Side-chain replacements in a minibinder against a YbjN domain-containing protein

The target is a YbjN domain-containing protein from an unclassified Novosphingobium.

Target sequence: MKKFFGRALIGAGLLLALAGPGQAQSFASQFTTDQVRRVALAGPVAPFKSAEVVTLANGNKAVVLITPGGTVVSVFGSTCAPTGCKEARFLATVNPPAGKDRQQLVDRFNEQPRWAAAYVDGSKVTLVGSLLYEGGISDANLAQYLASMAHHAARLAAGEA

Starting binder sequence: DEEEEFESTLKTLLKELKEALKSGDKELVDEVVDAMEDLIEEIDEVLKKKNSKALIIIRAEAFISIFEVKSQRQ

Modelled complex:
Amino acid sequence: MKKFFGRALIGAGLLLALAGPGQAQSFASQFTTDQVRRVALAGPVAPFKSAEVVTLANGNKAVVLITPGGTVVSVFGSTCAPTGCKEARFLATVNPPAGKDRQQLVDRFNEQPRWAAAYVDGSKVTLVGSLLYEGGISDANLAQYLASMAHHAARLAAGEA
Amino acid sequence: DEEEEFESTLKTLLKELKEALKSGDKELVDEVVDAMEDLIEEIDEVLKKKNSKALIIIRAEAFISIFEVKSQRQ
């Protein structure tokens, strides 16, 4: 097994690298509950304390994620074929403080350029995101999307856009 | 216990939702969705009083199922 200095060696000339086991970066081409659970529970970027798999009425699977602070993020497959789902959806529903106008909060959230959108859902606010697996999704990419959902959901729960 | 009752109710409603979707009867789907929304409201009242991981998961499963139905109906 060979190990090389990262970018510093690249700047010095010829790149010779063989990645050992456990150092290879894999890319998912479809949604799986295993990747979501593994990434969500590994810390430190997306430190969820709980990741539970549920089977939906249509037979598709979802992962329900809970942070130490109690924020709930759900991830489930979409655009599904028998061979797998090429897309995932991310959901979080929060109850902002009683004095916050839900529509105003949602409008301010959505005015900013973000990959996720919010909408008023009765007396609550629901945050929705989507991830296309086309082209490959690394564990690091997934961790950032999960962290983003948890962060935005927690801010909306506090009445902040 | 209370968590077992909510879980049992959800299992029944999910079975009914699956059958209603298969039947193509939009009014029946709406009735089941309404019952699932009522279940979520009941769970939310309990969650105000205690922190329950089991209830959070039951609620999430119900909500995702409703979300999927509503998204397809546009």

All structures and effects described here are computed predictions, and none has been tested experimentally.

Round 1 combines p.Glu16Lys and p.Glu68Gln in the binder, which together seem not to matter for predicted binding. Position 16 has no steady target contact as either residue. In helix 3, Gln68 rests against target Phe76 as Glu68 does, so this contact appears not to need a charge.

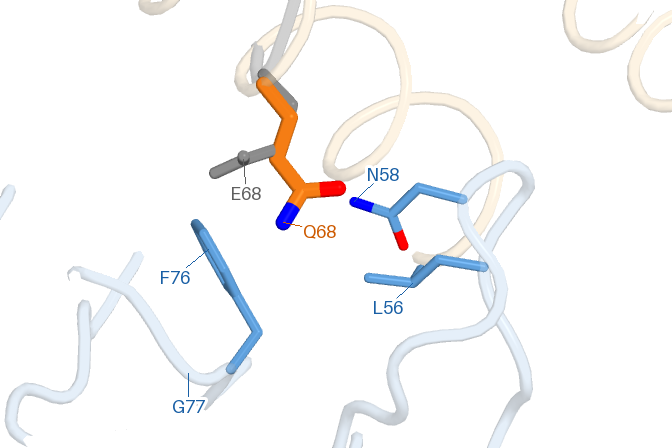
The p.Glu68Gln site near target Leu56, Asn58 and Phe76, with the old side chain gray, the new one orange and target residues blue. Dashes in these pictures mark polar contacts in a single prediction; the text follows the consensus of the predictions, so the two can differ.

With p.Glu3Asp in round 2, the binder is expected to bind about as strongly as the parent sequence, which remains the starting design. Neither acid makes lasting contact with the target from this helix 1 position.

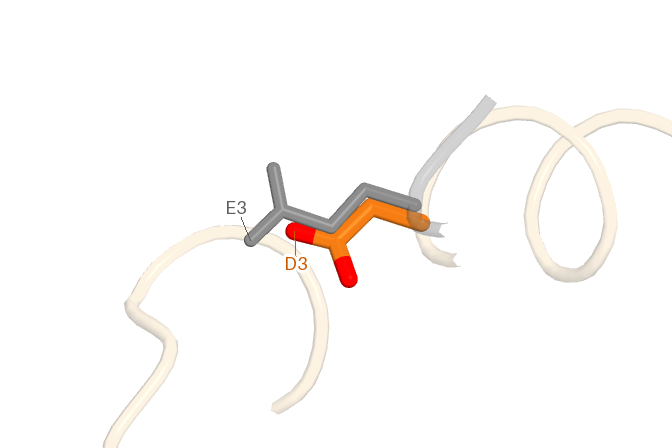
The p.Glu3Asp site, with no target residue close enough to draw.

Introducing p.Phe63Pro and p.Glu68Arg in round 3 sharply lowers predicted affinity. The parent's Phe63 lies against target Leu91 and Thr126, and its Glu68 against Phe76, but the variant cannot be placed reliably. Proline removes an aromatic ring and may disrupt helix 3, although the pairing leaves its share uncertain.

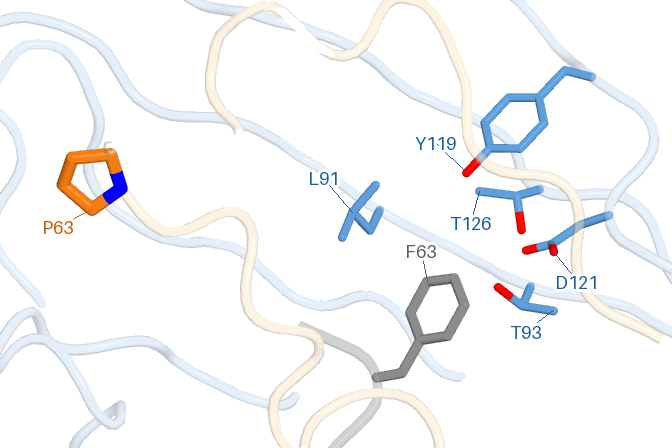
The p.Phe63Pro variant laid onto the parent pose, near target Leu91, Thr93 and Thr126.

In round 4, p.Ile64Val gives a binder predicted to be on par with the parent sequence. The shorter side chain keeps target Leu56 and Phe76 but no longer reaches Ser74. New contacts from binder Leu17 to target Ala57 and binder Phe63 to target Asp121 may compensate.

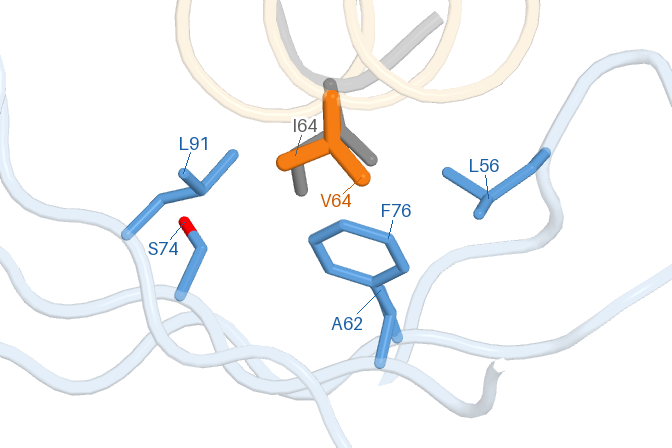
The p.Ile64Val site near target Leu56, Ser74 and Phe76.

After p.Ile56Trp and p.Ser71Lys in round 5, modelled affinity is much lower. Binder Ile56 touches target Ile66 and Val72, whereas the bulky tryptophan retains only Val72. Lys71 puts a positive charge near target Arg89, where serine has no steady contact. Poor fit and repulsion could both contribute.

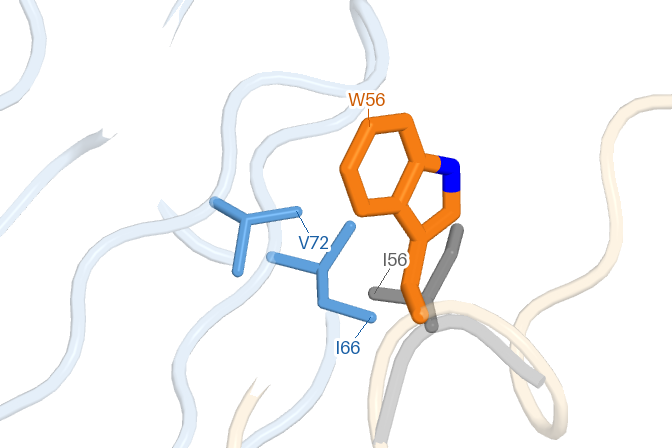
The p.Ile56Trp site near target Ile66 and Val72.

The round 6 pair, p.Arg59Gln and p.Ala60Leu, seems to hurt predicted binding severely. Gln59 removes a like charge near target Lys124, but Leu60 only grazes target Val64 and Ser74, where alanine sits snugly against Val64. Binder Lys53 loses its hydrogen bond to target Ser50 and its packing with Glu52, and binder Ile56 loses target Ile66. Leucine may wedge the helix away from the target's strands.

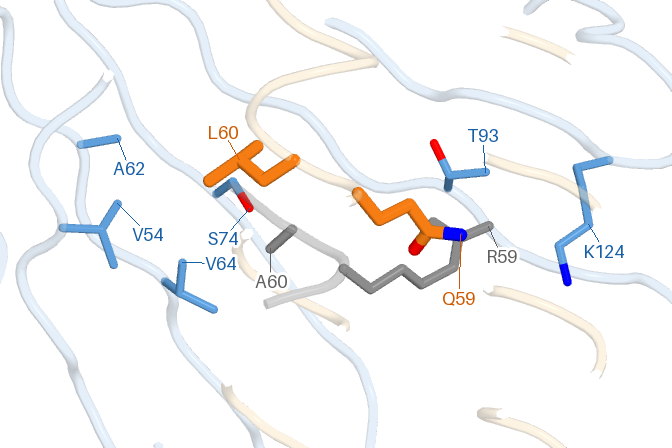
The p.Arg59Gln and p.Ala60Leu sites near target Val64, Ser74 and Lys124.

If the binder carries p.Ile56Val, as in round 7, it is expected to bind about as tightly as before. Valine still reaches target Ile66 and Val72, so this hydrophobic patch appears to accept a smaller aliphatic residue.

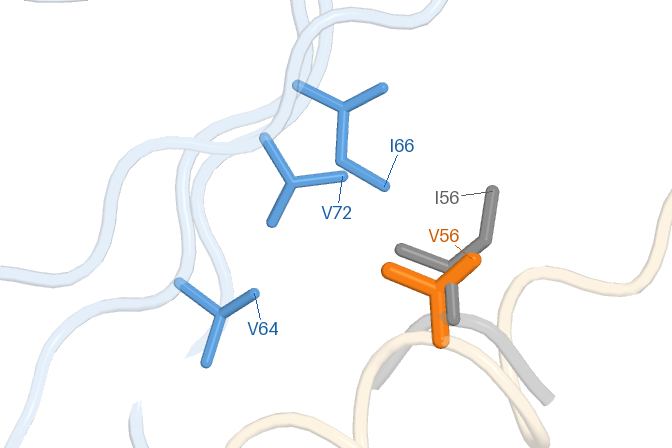
The p.Ile56Val site near target Val64, Ile66 and Val72.

Introducing p.Ala60Pro and p.Phe67Met in round 8 greatly reduces computed affinity. No dependable binding arrangement emerges. In the parent, Ala60 meets target Val64, and Phe67 covers target Phe76, Leu91 and Val128. A distorted helix, the missing ring or both could be responsible.

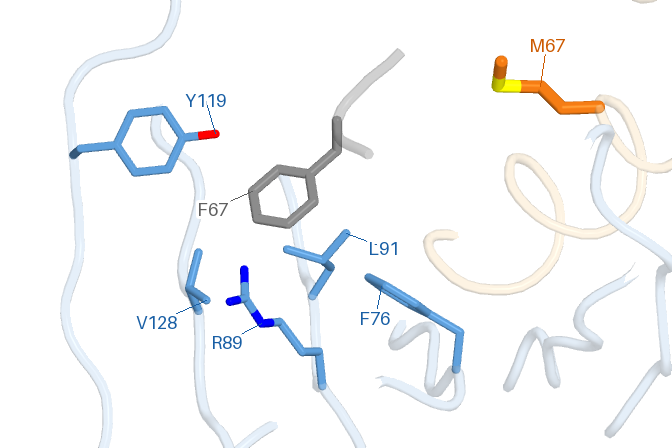
The p.Phe67Met variant laid onto the parent pose, near target Phe76, Leu91 and Val128.

Round 9, with p.Ile64Trp and p.Phe67Val, yields what is predicted to be a poorer binder. Trp64 adds target Ala62 to the contacts of isoleucine, but Val67 only brushes Leu91. The binder shifts, forming some new contacts while breaking the salt bridges from its Asp44 and Lys53 to target Lys124 and Glu52. Bulk at 64 apparently cannot substitute for bulk at 67.

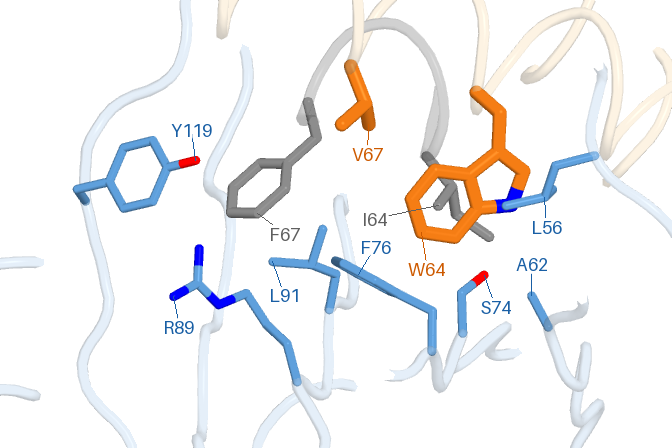
The p.Ile64Trp and p.Phe67Val sites near target Leu56, Ala62, Phe76 and Leu91.

After p.Asp44Lys and p.Glu61Asp in round 10, predicted affinity is far lower. The variant has no well-defined placement. Asp44, in helix 2, normally pairs with target Lys124, so reversing its charge plausibly causes repulsion. Shortening Glu61, which leans on target Val54, may also matter.

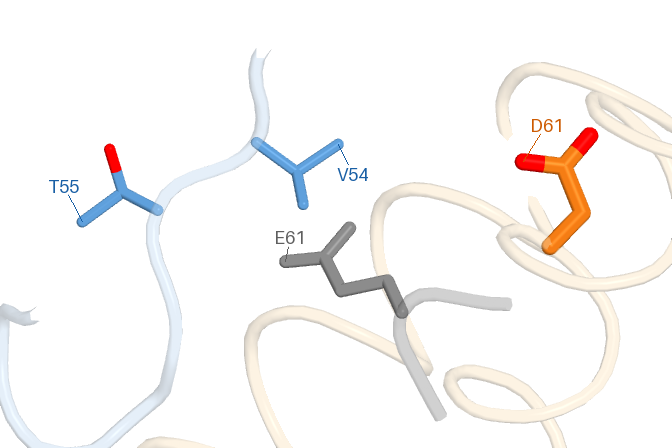
The p.Glu61Asp variant laid onto the parent pose, near target Val54 and Thr55.

In round 11, p.Leu14Met with p.Ser71Glu seems to help predicted binding. Met14, in helix 1, keeps leucine's contact with target Ala57 and also reaches Leu56. Glu71 forms a salt bridge with target Arg89, opposite in charge to the lysine of round 5. Either could supply the gain, and both enter the parent sequence.

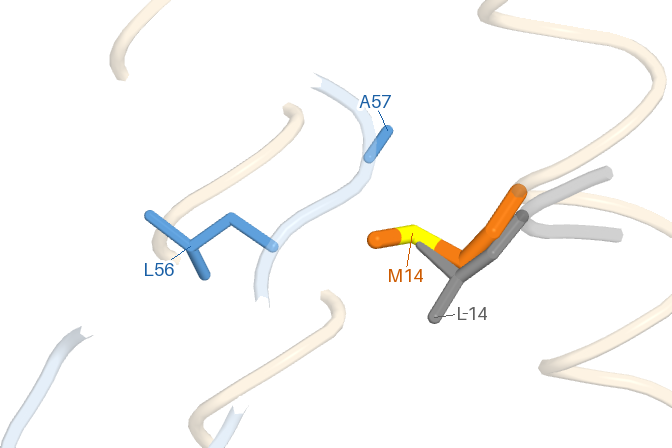
The p.Leu14Met site near target Leu56 and Ala57.

Edited by p.Phe67Gln and p.Glu71Asp in round 12, the binder is expected to bind less strongly than this new parent. Gln67 still touches target Phe76 and Leu91 and hydrogen-bonds to Tyr119, but loses Val128. Asp71 keeps the Arg89 bridge. A polar group may suit this hydrophobic surface poorly, though the shorter acid could also carry a cost.

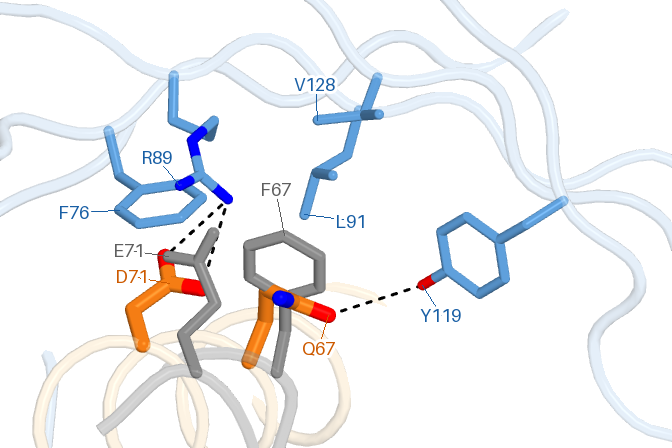
The p.Phe67Gln and p.Glu71Asp sites near target Phe76, Arg89, Tyr119 and Val128.

Introducing p.Asp44Tyr in round 13 leaves modelled affinity essentially unchanged. Tyrosine gives up the salt bridge to target Lys124 and settles against Asn95. Binder Glu41 takes over the bridge, suggesting that either acid can serve this lysine.

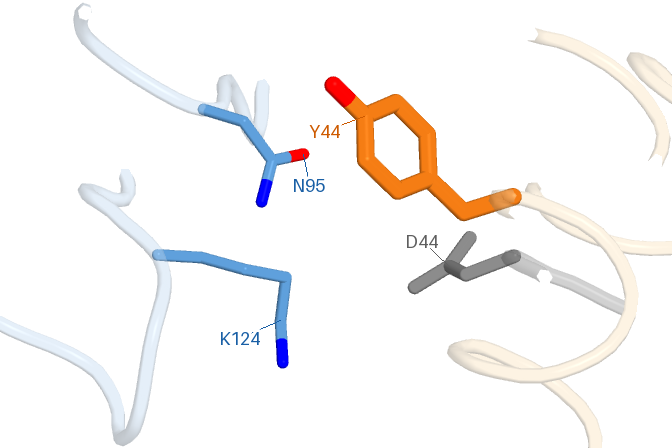
The p.Asp44Tyr site near target Asn95 and Lys124.

In round 14, p.Ile56Met alone gives what is predicted to be a better binder, and it is carried forward. Methionine touches the same target residues, Ile66 and Val72, but its flexibility may let the helices settle differently. Binder Glu41, Asp44 and Ile57 gain contacts with target Lys124, Asn95 and Val64, respectively, while binder Lys53 loses target Glu52 and binder Phe63 loses target Leu91.

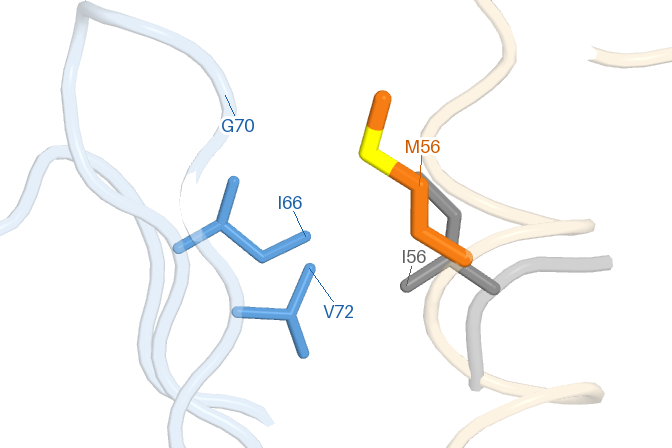
The p.Ile56Met site near target Ile66, Gly70 and Val72.

After p.Glu61Lys and p.Glu68Arg in round 15, computed affinity is about the same. Lys61 and Arg68 preserve the contacts with target Val54 and Phe76, probably through their aliphatic stems. This tolerance of Arg68 points toward proline as the main problem in round 3.

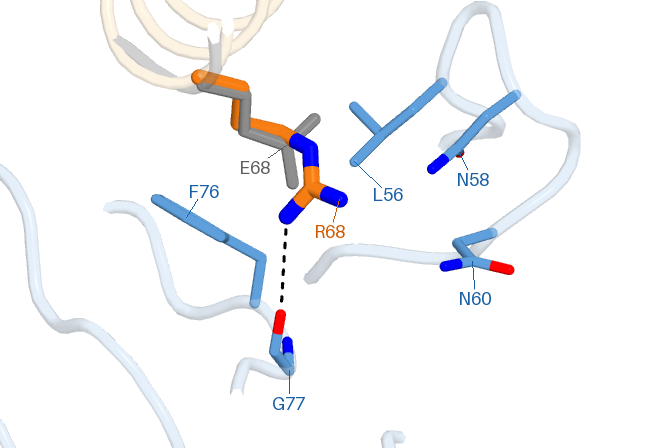
The p.Glu68Arg site near target Leu56, Asn58 and Phe76.

Round 16 pairs p.Glu68Asp with p.Glu71Asp, which seems to hurt predicted binding. Asp68 keeps target Phe76 and adds a hydrogen bond to Asn58, and Asp71 still pairs with Arg89. However, binder Glu41 and Asp44 lose their bridges to target Lys124, Asp44 loses Asn95, and binder Arg59 again approaches Lys124. The shorter acids may draw the binder into a less favorable position.

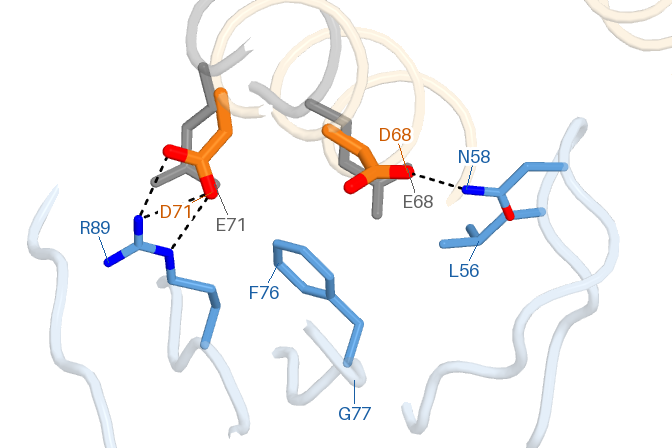
The p.Glu68Asp and p.Glu71Asp sites near target Asn58, Phe76 and Arg89.

With p.Glu61Thr and p.Glu68Gln in round 17, the binder is expected to bind more strongly, and both replacements join the parent sequence. Thr61 trades firm contact with target Val54 for light contact with Val54, Thr55, Leu56 and Val64. Gln68 stays against Phe76, and binder Lys53 regains its salt bridge with target Glu52. Gln68 brings no gain in round 1, which hints at threonine, but the backgrounds differ and neither replacement is isolated.

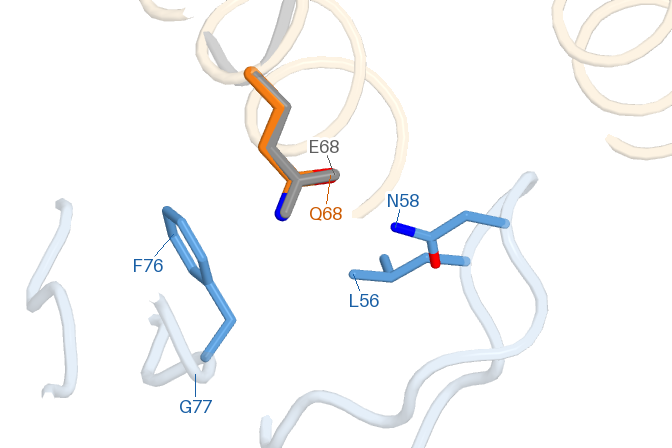
The p.Glu68Gln site near target Leu56, Asn58 and Phe76.

Introducing p.Glu41Ala and p.Ile64Leu in round 18 lowers predicted affinity. Leu64 keeps isoleucine's contacts and adds target Leu91. Ala41 cannot pair with target Lys124, binder Asp44 also loses its bridge, and binder Arg59 comes near that lysine. The lost charge pairing is a plausible cause, although leucine's different shape may contribute.

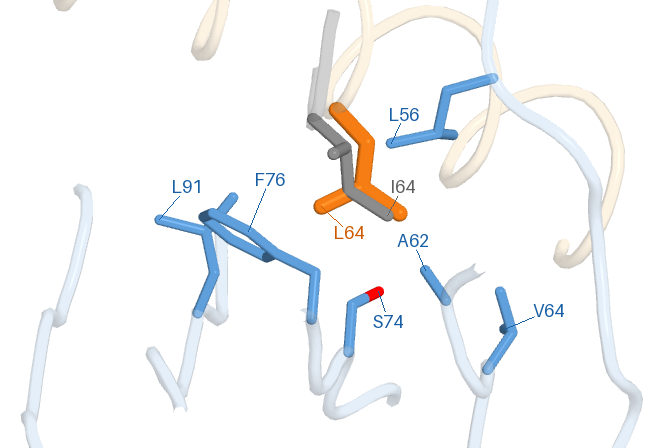
The p.Ile64Leu site near target Leu56, Ser74, Phe76 and Leu91.

The best design is that of round 17, carrying p.Leu14Met, p.Ile56Met, p.Glu61Thr, p.Glu68Gln and p.Ser71Glu. It is predicted to bind far better than the starting design, with a confidently modelled interface.

Final binder sequence: DEEEEFESTLKTLMKELKEALKSGDKELVDEVVDAMEDLIEEIDEVLKKKNSKALMIIRATAFISIFQVKEQRQ

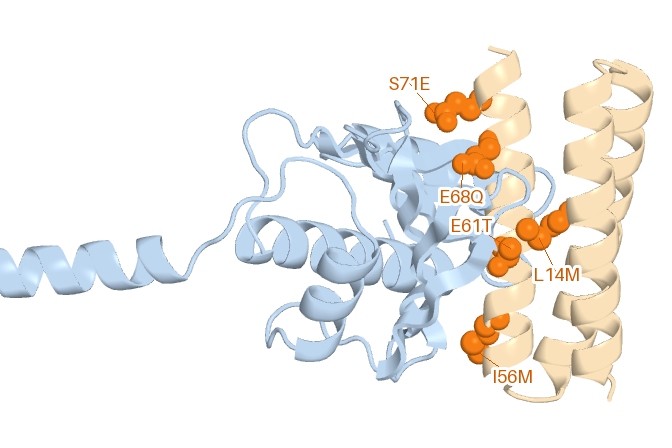
The final complex, with the target pale blue, the binder pale orange and side chains that differ from the start as orange spheres.

The predictions favor an unbroken helix 3 presenting a hydrophobic face to the target's strands. That face has methionine at 56 for target Ile66 and Val72, a small alanine at 60 over Val64, and isoleucine or valine at 64 for Leu56 and Phe76. Phenylalanines are retained at 63 and 67, the latter covering target Phe76, Leu91 and Val128. From helix 1, Met14 reaches target Leu56 and Ala57.

Around this core, the predictions favor complementary charges: binder Glu41 and Asp44 with target Lys124, Lys53 with target Glu52, and Glu71 with target Arg89. Binder Lys70 also pairs with target Asp121, though it is never varied. Positions 61 and 68 tolerate either charge, but neutral threonine and glutamine together fare best.

The features to avoid are inferred from paired replacements and so remain tentative. They are proline in helix 3, tryptophan at 56 or 64, added bulk at 60, loss of the ring at 67, lysine at 44 or 71, aspartate in place of Glu71, and changes that leave target Lys124 without an acidic partner.